Q: What is the target, and where does the binder sit on it? The target sequence is: MNEIWKEIDGFRNIYYISNLGRVLSFKKIKNGKVMQGTIDKDGYMQVGLTNKKGKKFKKKIHRLVTKVFIPNPNNLPQVNHIDGNKLNNNINNL

The starting nanobody sequence is: DVQLQASGGGSVQAGGSLRLSCVASQNIEGFKYIGWYRQVPGSQRERVALIYGDGELYAGSVEGRFTISRDNAKNSIYLQMNNLKPEDSAVYYCRAESSSSYWGQGTQVTVSS

A: The target is a NUMOD4 domain-containing protein from Clostridium botulinum, possibly just one domain of it. The site combines strand residues, including Trp5, Tyr16 and Leu24, with loop residues such as Phe26 and Asn31. Every structure and outcome discussed here is computed rather than measured. Residues are numbered sequentially along each chain, without an antibody numbering scheme.

Q: How does the starting design engage that site?

A: In the binder's CDR2, Leu57 rests against the target's Trp5, Tyr16 and Phe26, Leu50 against Phe26, and Tyr52 against Leu24. The target's Asn31 touches Tyr33 of CDR1 and hydrogen-bonds with Arg95 and Glu97 of CDR3. This design is the first baseline, and any variant that scores above the baseline replaces it.

Q: What happens with Y33N+Y52R+G55R?

A: The variant scores below the baseline. It gives up the tyrosine rings lying against the target's Asn31 and Leu24, and puts a long, charged side chain where glycine only grazes the target's Glu3 and Trp5. No reliable binding pose emerges, so the responsible mutation is unknown.

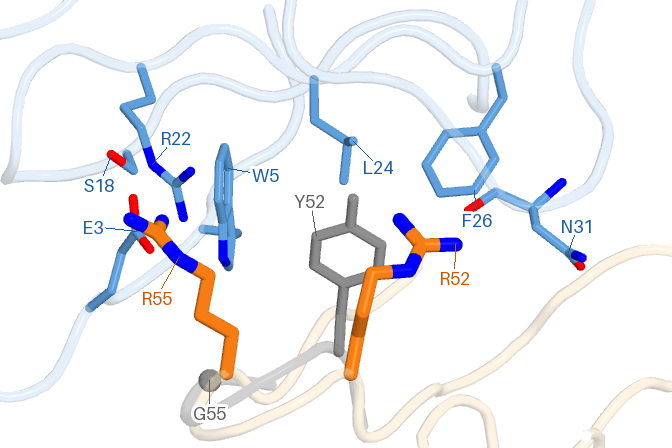
Y52R and G55R overlaid on the baseline pose near target Glu3, Trp5 and Leu24, with old side chains gray, new ones orange and target residues blue. Dashes in these pictures mark polar contacts in a single prediction; the discussion ignores those that don't recur across predictions.

Q: And L50V+Y52F?

A: The calculation disfavors it. Valine shortens the side chain that meets the target's Phe26, and phenylalanine removes the hydroxyl from the ring beside the target's Leu24. Both mutations are chemically conservative, yet together they leave the nanobody's placement uncertain.

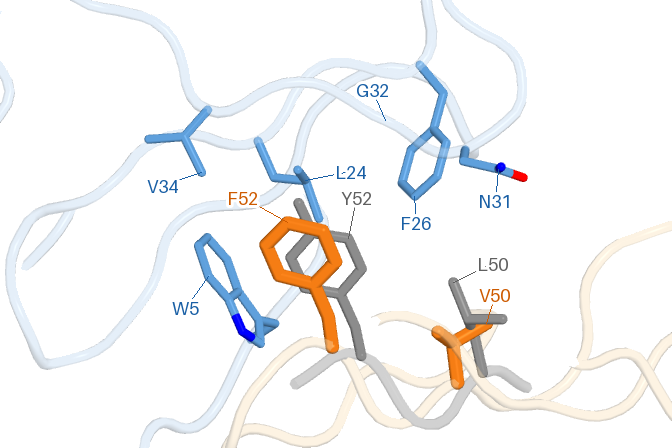
L50V and Y52F with target Trp5, Leu24, Phe26 and Asn31.

Q: What does Y52P do?

A: This variant is expected to be a weaker binder, and its pose is unresolved. Proline lacks the reach of the tyrosine that meets the target's Leu24, and it also constrains the backbone. Either effect could contribute.

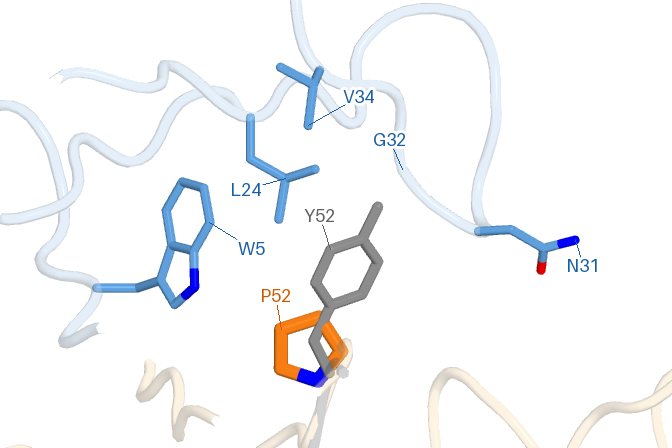
Y52P with target Trp5, Leu24 and Asn31.

Q: How about E97R, in CDR3?

A: It is inferior by the score. The binder's Glu97 accepts a hydrogen bond from the target's Asn31, whereas arginine is a longer, oppositely charged donor. It may fit poorly there, though there is no dependable model of the complex to confirm that.

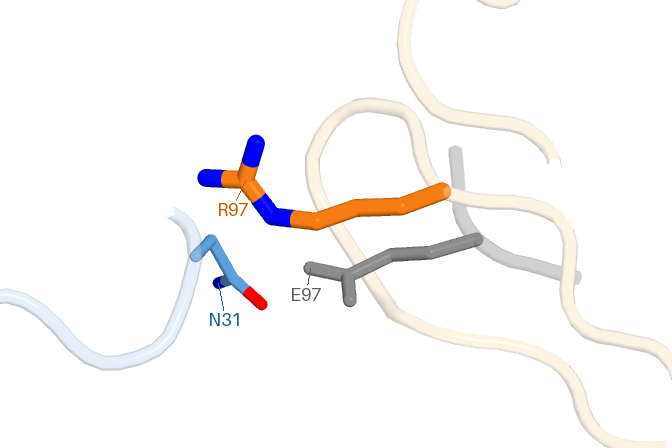
E97R beside target Asn31.

Q: How does Y52N+L57K+A59L compare?

A: It scores below the baseline. Polar side chains replace those covering the target's Leu24, Trp5, Tyr16 and Phe26, while leucine adds bulk where alanine skims the target's Glu7, Asn13 and Tyr16. Lost hydrophobic packing is a plausible cause, but the variant cannot be placed with confidence.

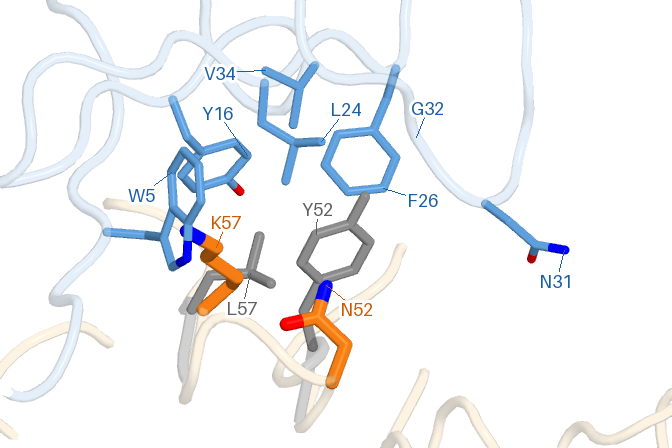
Y52N and L57K overlaid on the baseline pose, with target Trp5, Tyr16, Leu24 and Phe26.

Q: What about E56I+L57I+A59E?

A: It is disfavored by the calculation, again without a settled pose. The binder's Glu56 and Ala59 make only glancing contact beforehand. A glutamate at 59 might repel the target's Glu7, and isoleucine at 57 might fit the target's aromatic rings less well, but these effects cannot be separated.

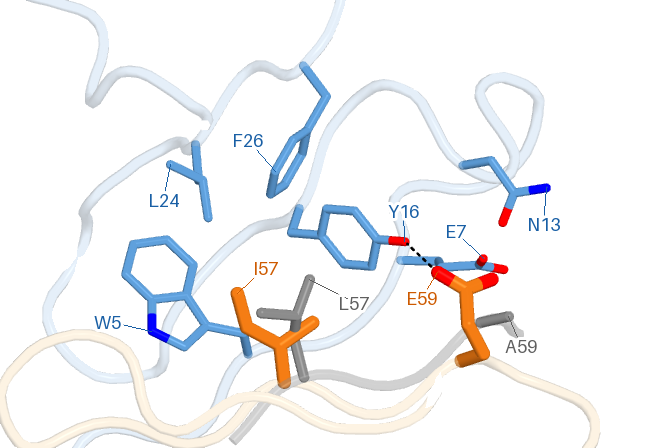
L57I and A59E with target Trp5, Glu7, Tyr16 and Phe26.

Q: What comes of Y33Q+Y52W+E97S?

A: This variant is expected to be a stronger binder and becomes the baseline. The binder's Trp52 keeps tyrosine's contact with the target's Leu24, extends onto Trp5, Gly32 and Val34, and hydrogen-bonds to the Asn31 backbone. The binder's Gln33 also bonds to that backbone, and Ser97 preserves the bond to Asn31 that glutamate makes. Broader packing and added hydrogen bonding probably help, though no single mutation can take the credit.

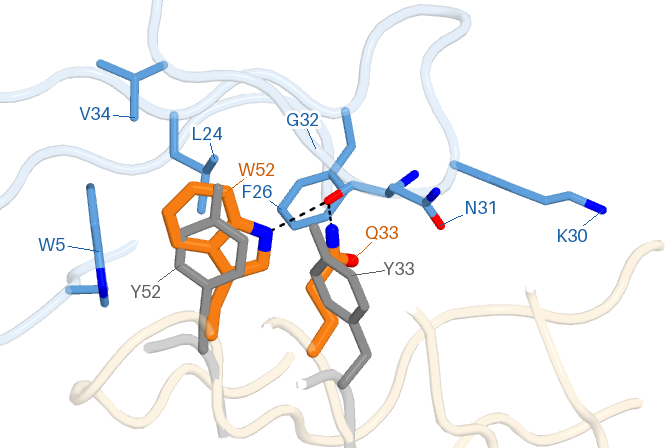
Y33Q and Y52W with target Trp5, Leu24, Asn31, Gly32 and Val34.

Q: From there, what does W52F do?

A: It scores below the baseline. Phenylalanine still lies against the target's Trp5, Leu24 and Val34, but loses the Gly32 contact and the bond to the Asn31 backbone. Its smaller ring has no counterpart to tryptophan's NH, which suggests that a hydrogen-bond donor is useful here.

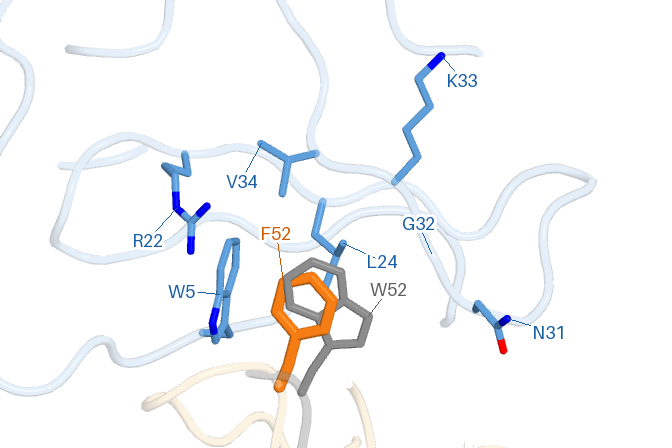
W52F with target Trp5, Leu24, Asn31 and Val34.

Q: And Q33Y+S97T?

A: The pair is inferior by the score. Both new side chains touch the target's Asn31, but neither keeps the hydrogen bond made by the binder's Gln33 or Ser97. Since tyrosine and threonine both carry hydroxyls, the placement of a polar group seems to matter more than its mere presence.

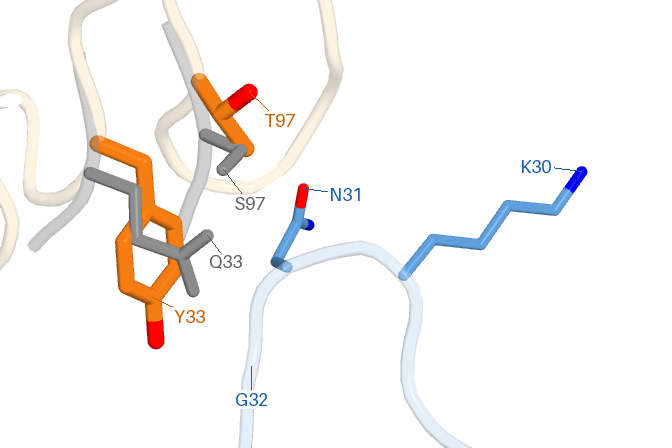
Q33Y and S97T with target Lys30, Asn31 and Gly32.

Q: How does W52R+G55S fare?

A: It scores far above the baseline, and both mutations are carried forward. The binder's Arg52 covers less of the target than tryptophan does, but retains the Leu24 contact and the Asn31 backbone bond. Where glycine hardly makes contact, the binder's Ser55 sits against the target's Glu3 and hydrogen-bonds to Trp5. In the nanobody framework, Arg47 gains packing and hydrogen bonds with the target's Asn13.

These additions plausibly outweigh the lost ring packing, although neither mutation is isolated. Arg52 also occurs in the disfavored Y33N+Y52R+G55R, so its neighbors appear to matter.

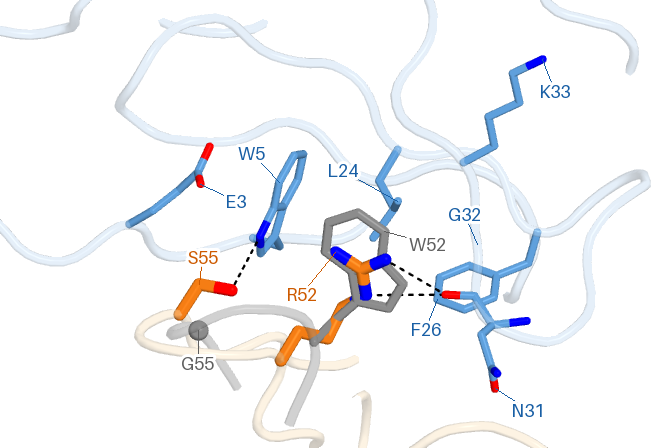
W52R and G55S with target Glu3, Trp5, Leu24 and Asn31.

Q: What is the result of K32R+R52L+Y58T?

A: The calculation strongly disfavors it. The binder's Leu52 only brushes the target's Trp5 and Leu24, and its side chain cannot bond to the Asn31 backbone. The binder's Arg47 also stops packing against the target's Asn13, although Gln33 regains a bond to the Asn31 backbone that this baseline lacks. Binder position 32 has no stable contact either way, and Thr58 keeps tyrosine's backbone pairing with the target's Trp5. That makes R52L the likeliest cause, without proving it.

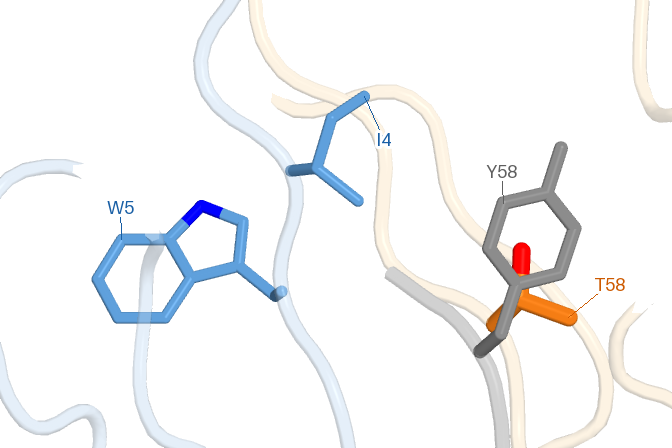
Y58T beside target Ile4 and Trp5.

Q: What about Q33I+L57Y?

A: This is expected to be a weaker binder. The binder's Ile33 still touches the target's Asn31. Its Tyr57 stays against the target's Trp5 and Tyr16 and adds a hydrogen bond to Trp5, but trades Phe26 for Leu24. The binder's Tyr58 backbone gains a bond to the target's Tyr16, while Arg47 loses one to the target's Asn13. The new bonds apparently fail to make up for the losses.

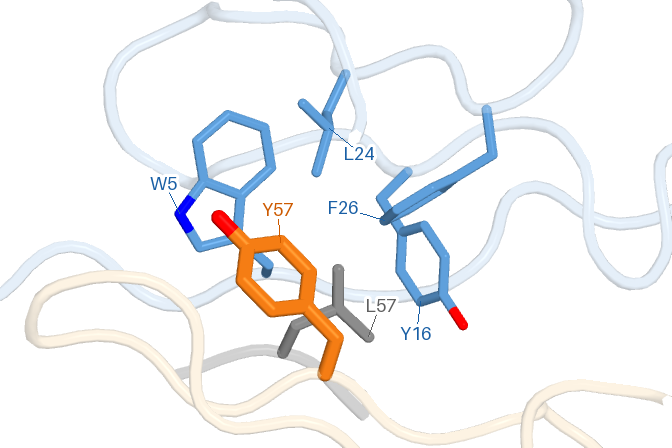
L57Y with target Trp5, Tyr16, Leu24 and Phe26.

Q: And E56D+L57Y+Y58L?

A: It is far inferior by the score. In the baseline, the binder's Glu56 pairs backbone to backbone with the target's Glu3 and Trp5, and Tyr58 does so with Trp5, much like neighboring strands in a sheet. Changing this whole stretch, including Leu57, may disturb the pairing, but the variant yields no trustworthy pose to inspect.

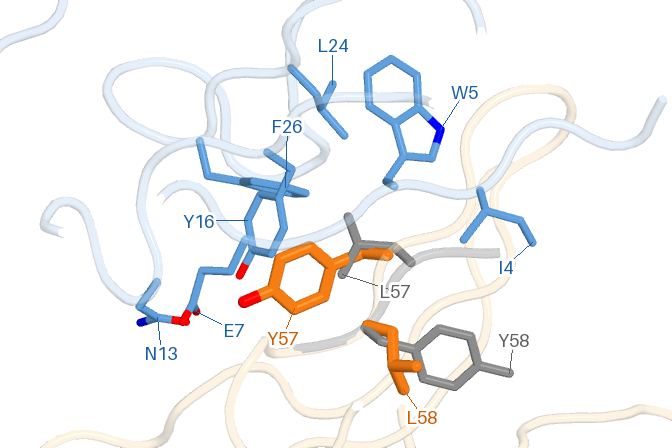
L57Y and Y58L overlaid on the baseline pose, with target Ile4, Trp5, Tyr16 and Phe26.

Q: What does L57V do alone?

A: It scores far below the baseline, and the binding pose becomes uncertain. Valine is hydrophobic too, but it is shorter and branches next to the backbone. It probably cannot span the target's Trp5, Tyr16 and Phe26 as leucine does.

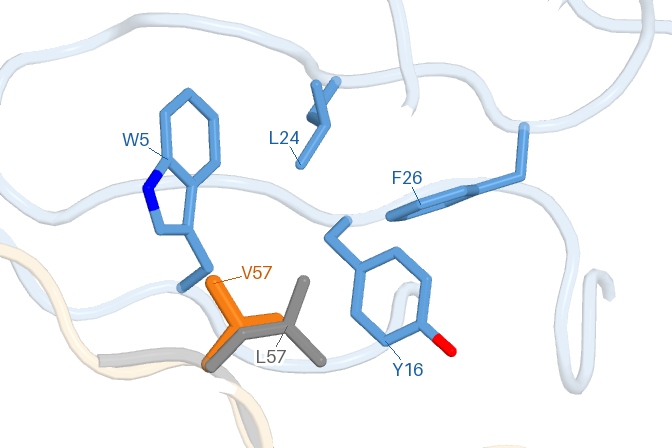
L57V overlaid on the baseline pose, with target Trp5, Tyr16 and Phe26.

Q: How does S97R turn out?

A: The variant is expected to be a much weaker binder. Arginine keeps serine's hydrogen bond to the target's Asn31 and adds packing, and the binder's Gln33 gains a bond to that residue's backbone. However, the binder's Ser98 loses its backbone bond to Asn31, and Arg47 loses a bond to the target's Asn13. The contacts at position 97 do not explain so large a drop; the extra bulk may shift the surrounding interface.

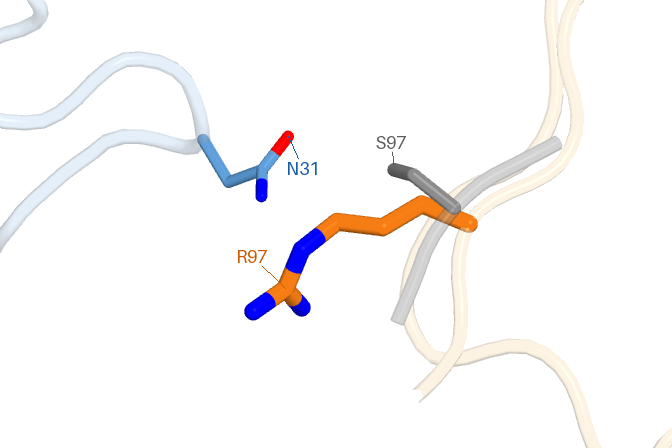
S97R beside target Asn31.

Q: And L57S?

A: It is heavily disfavored by the calculation, with no convincing placement on the target. Small, polar serine offers little to the target's Trp5, Tyr16 and Phe26. Taken with L57V, this suggests that the aromatic patch needs both leucine's nonpolar surface and its reach.

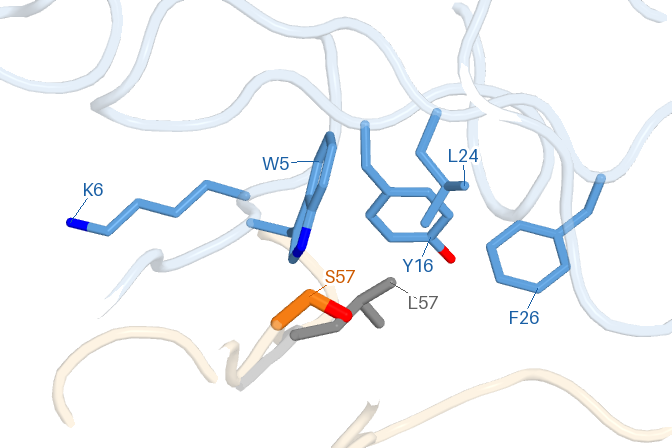
L57S overlaid on the baseline pose, with target Trp5, Tyr16 and Phe26.

Q: What happens with Y58W?

A: It is superior by the score and becomes the baseline. The binder's Trp58 keeps the backbone pairing with the target's Trp5 and extends it to Glu7. Since these are main-chain bonds, the larger ring presumably helps indirectly, by settling this stretch of CDR2. The binder's Gln33 also regains its bond to the target's Asn31 backbone, though that happens in some disfavored variants too.

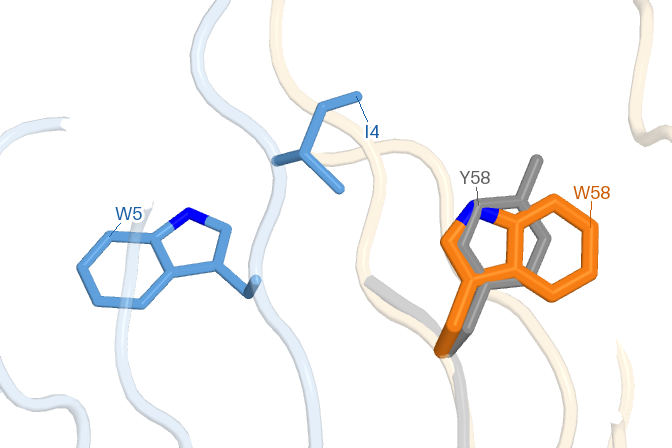
Y58W beside target Ile4 and Trp5.

Q: Which design is best overall?

A: The one carrying Y33Q+Y52R+G55S+Y58W+E97S relative to the start. It scores far above the starting design, and its interface is predicted with confidence, although whether it really binds is unknown. Its sequence is: DVQLQASGGGSVQAGGSLRLSCVASQNIEGFKQIGWYRQVPGSQRERVALIRGDSELWAGSVEGRFTISRDNAKNSIYLQMNNLKPEDSAVYYCRASSSSSYWGQGTQVTVSS

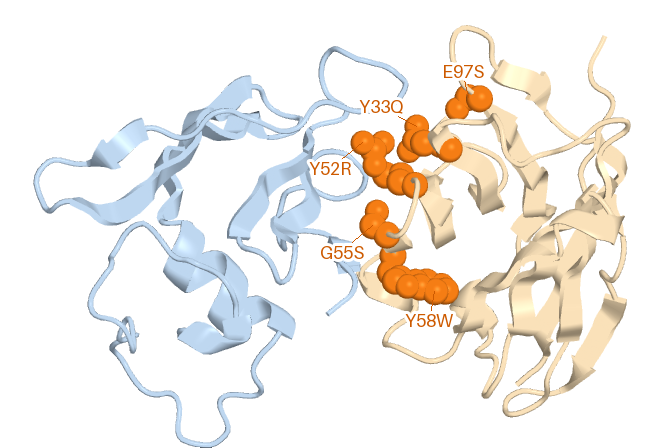
The whole final complex, with the target pale blue, the binder pale orange and side chains that differ from the start as orange spheres.

Q: What does this target want from a binder?

A: The predictions favor a CDR2 whose backbone, at positions 56 and 58, pairs with the target's Glu3, Trp5 and Glu7, with tryptophan preferred over tyrosine at 58. Between them, the binder's Leu57 covers the target's Trp5, Tyr16 and Phe26. Every variant that replaces this leucine scores below its baseline.

The favored combination also has a small polar serine at 55, bonding to the target's Trp5, and a long hydrogen-bond donor at 52 that lies against the target's Leu24 while reaching the Asn31 backbone. The binder's Gln33, Arg95, Ser97 and Ser98 backbone surround that asparagine with polar partners. In the framework, Arg47 engages the target's Asn13, Tyr16 and Phe26, and Glu46 forms a salt bridge with the target's Arg12.

The predictions argue most directly against valine or serine at 57, proline or phenylalanine at 52, and arginine at 97. They also favor judging the interface as a whole, because a variant can gain a hydrogen bond locally while losing contacts elsewhere.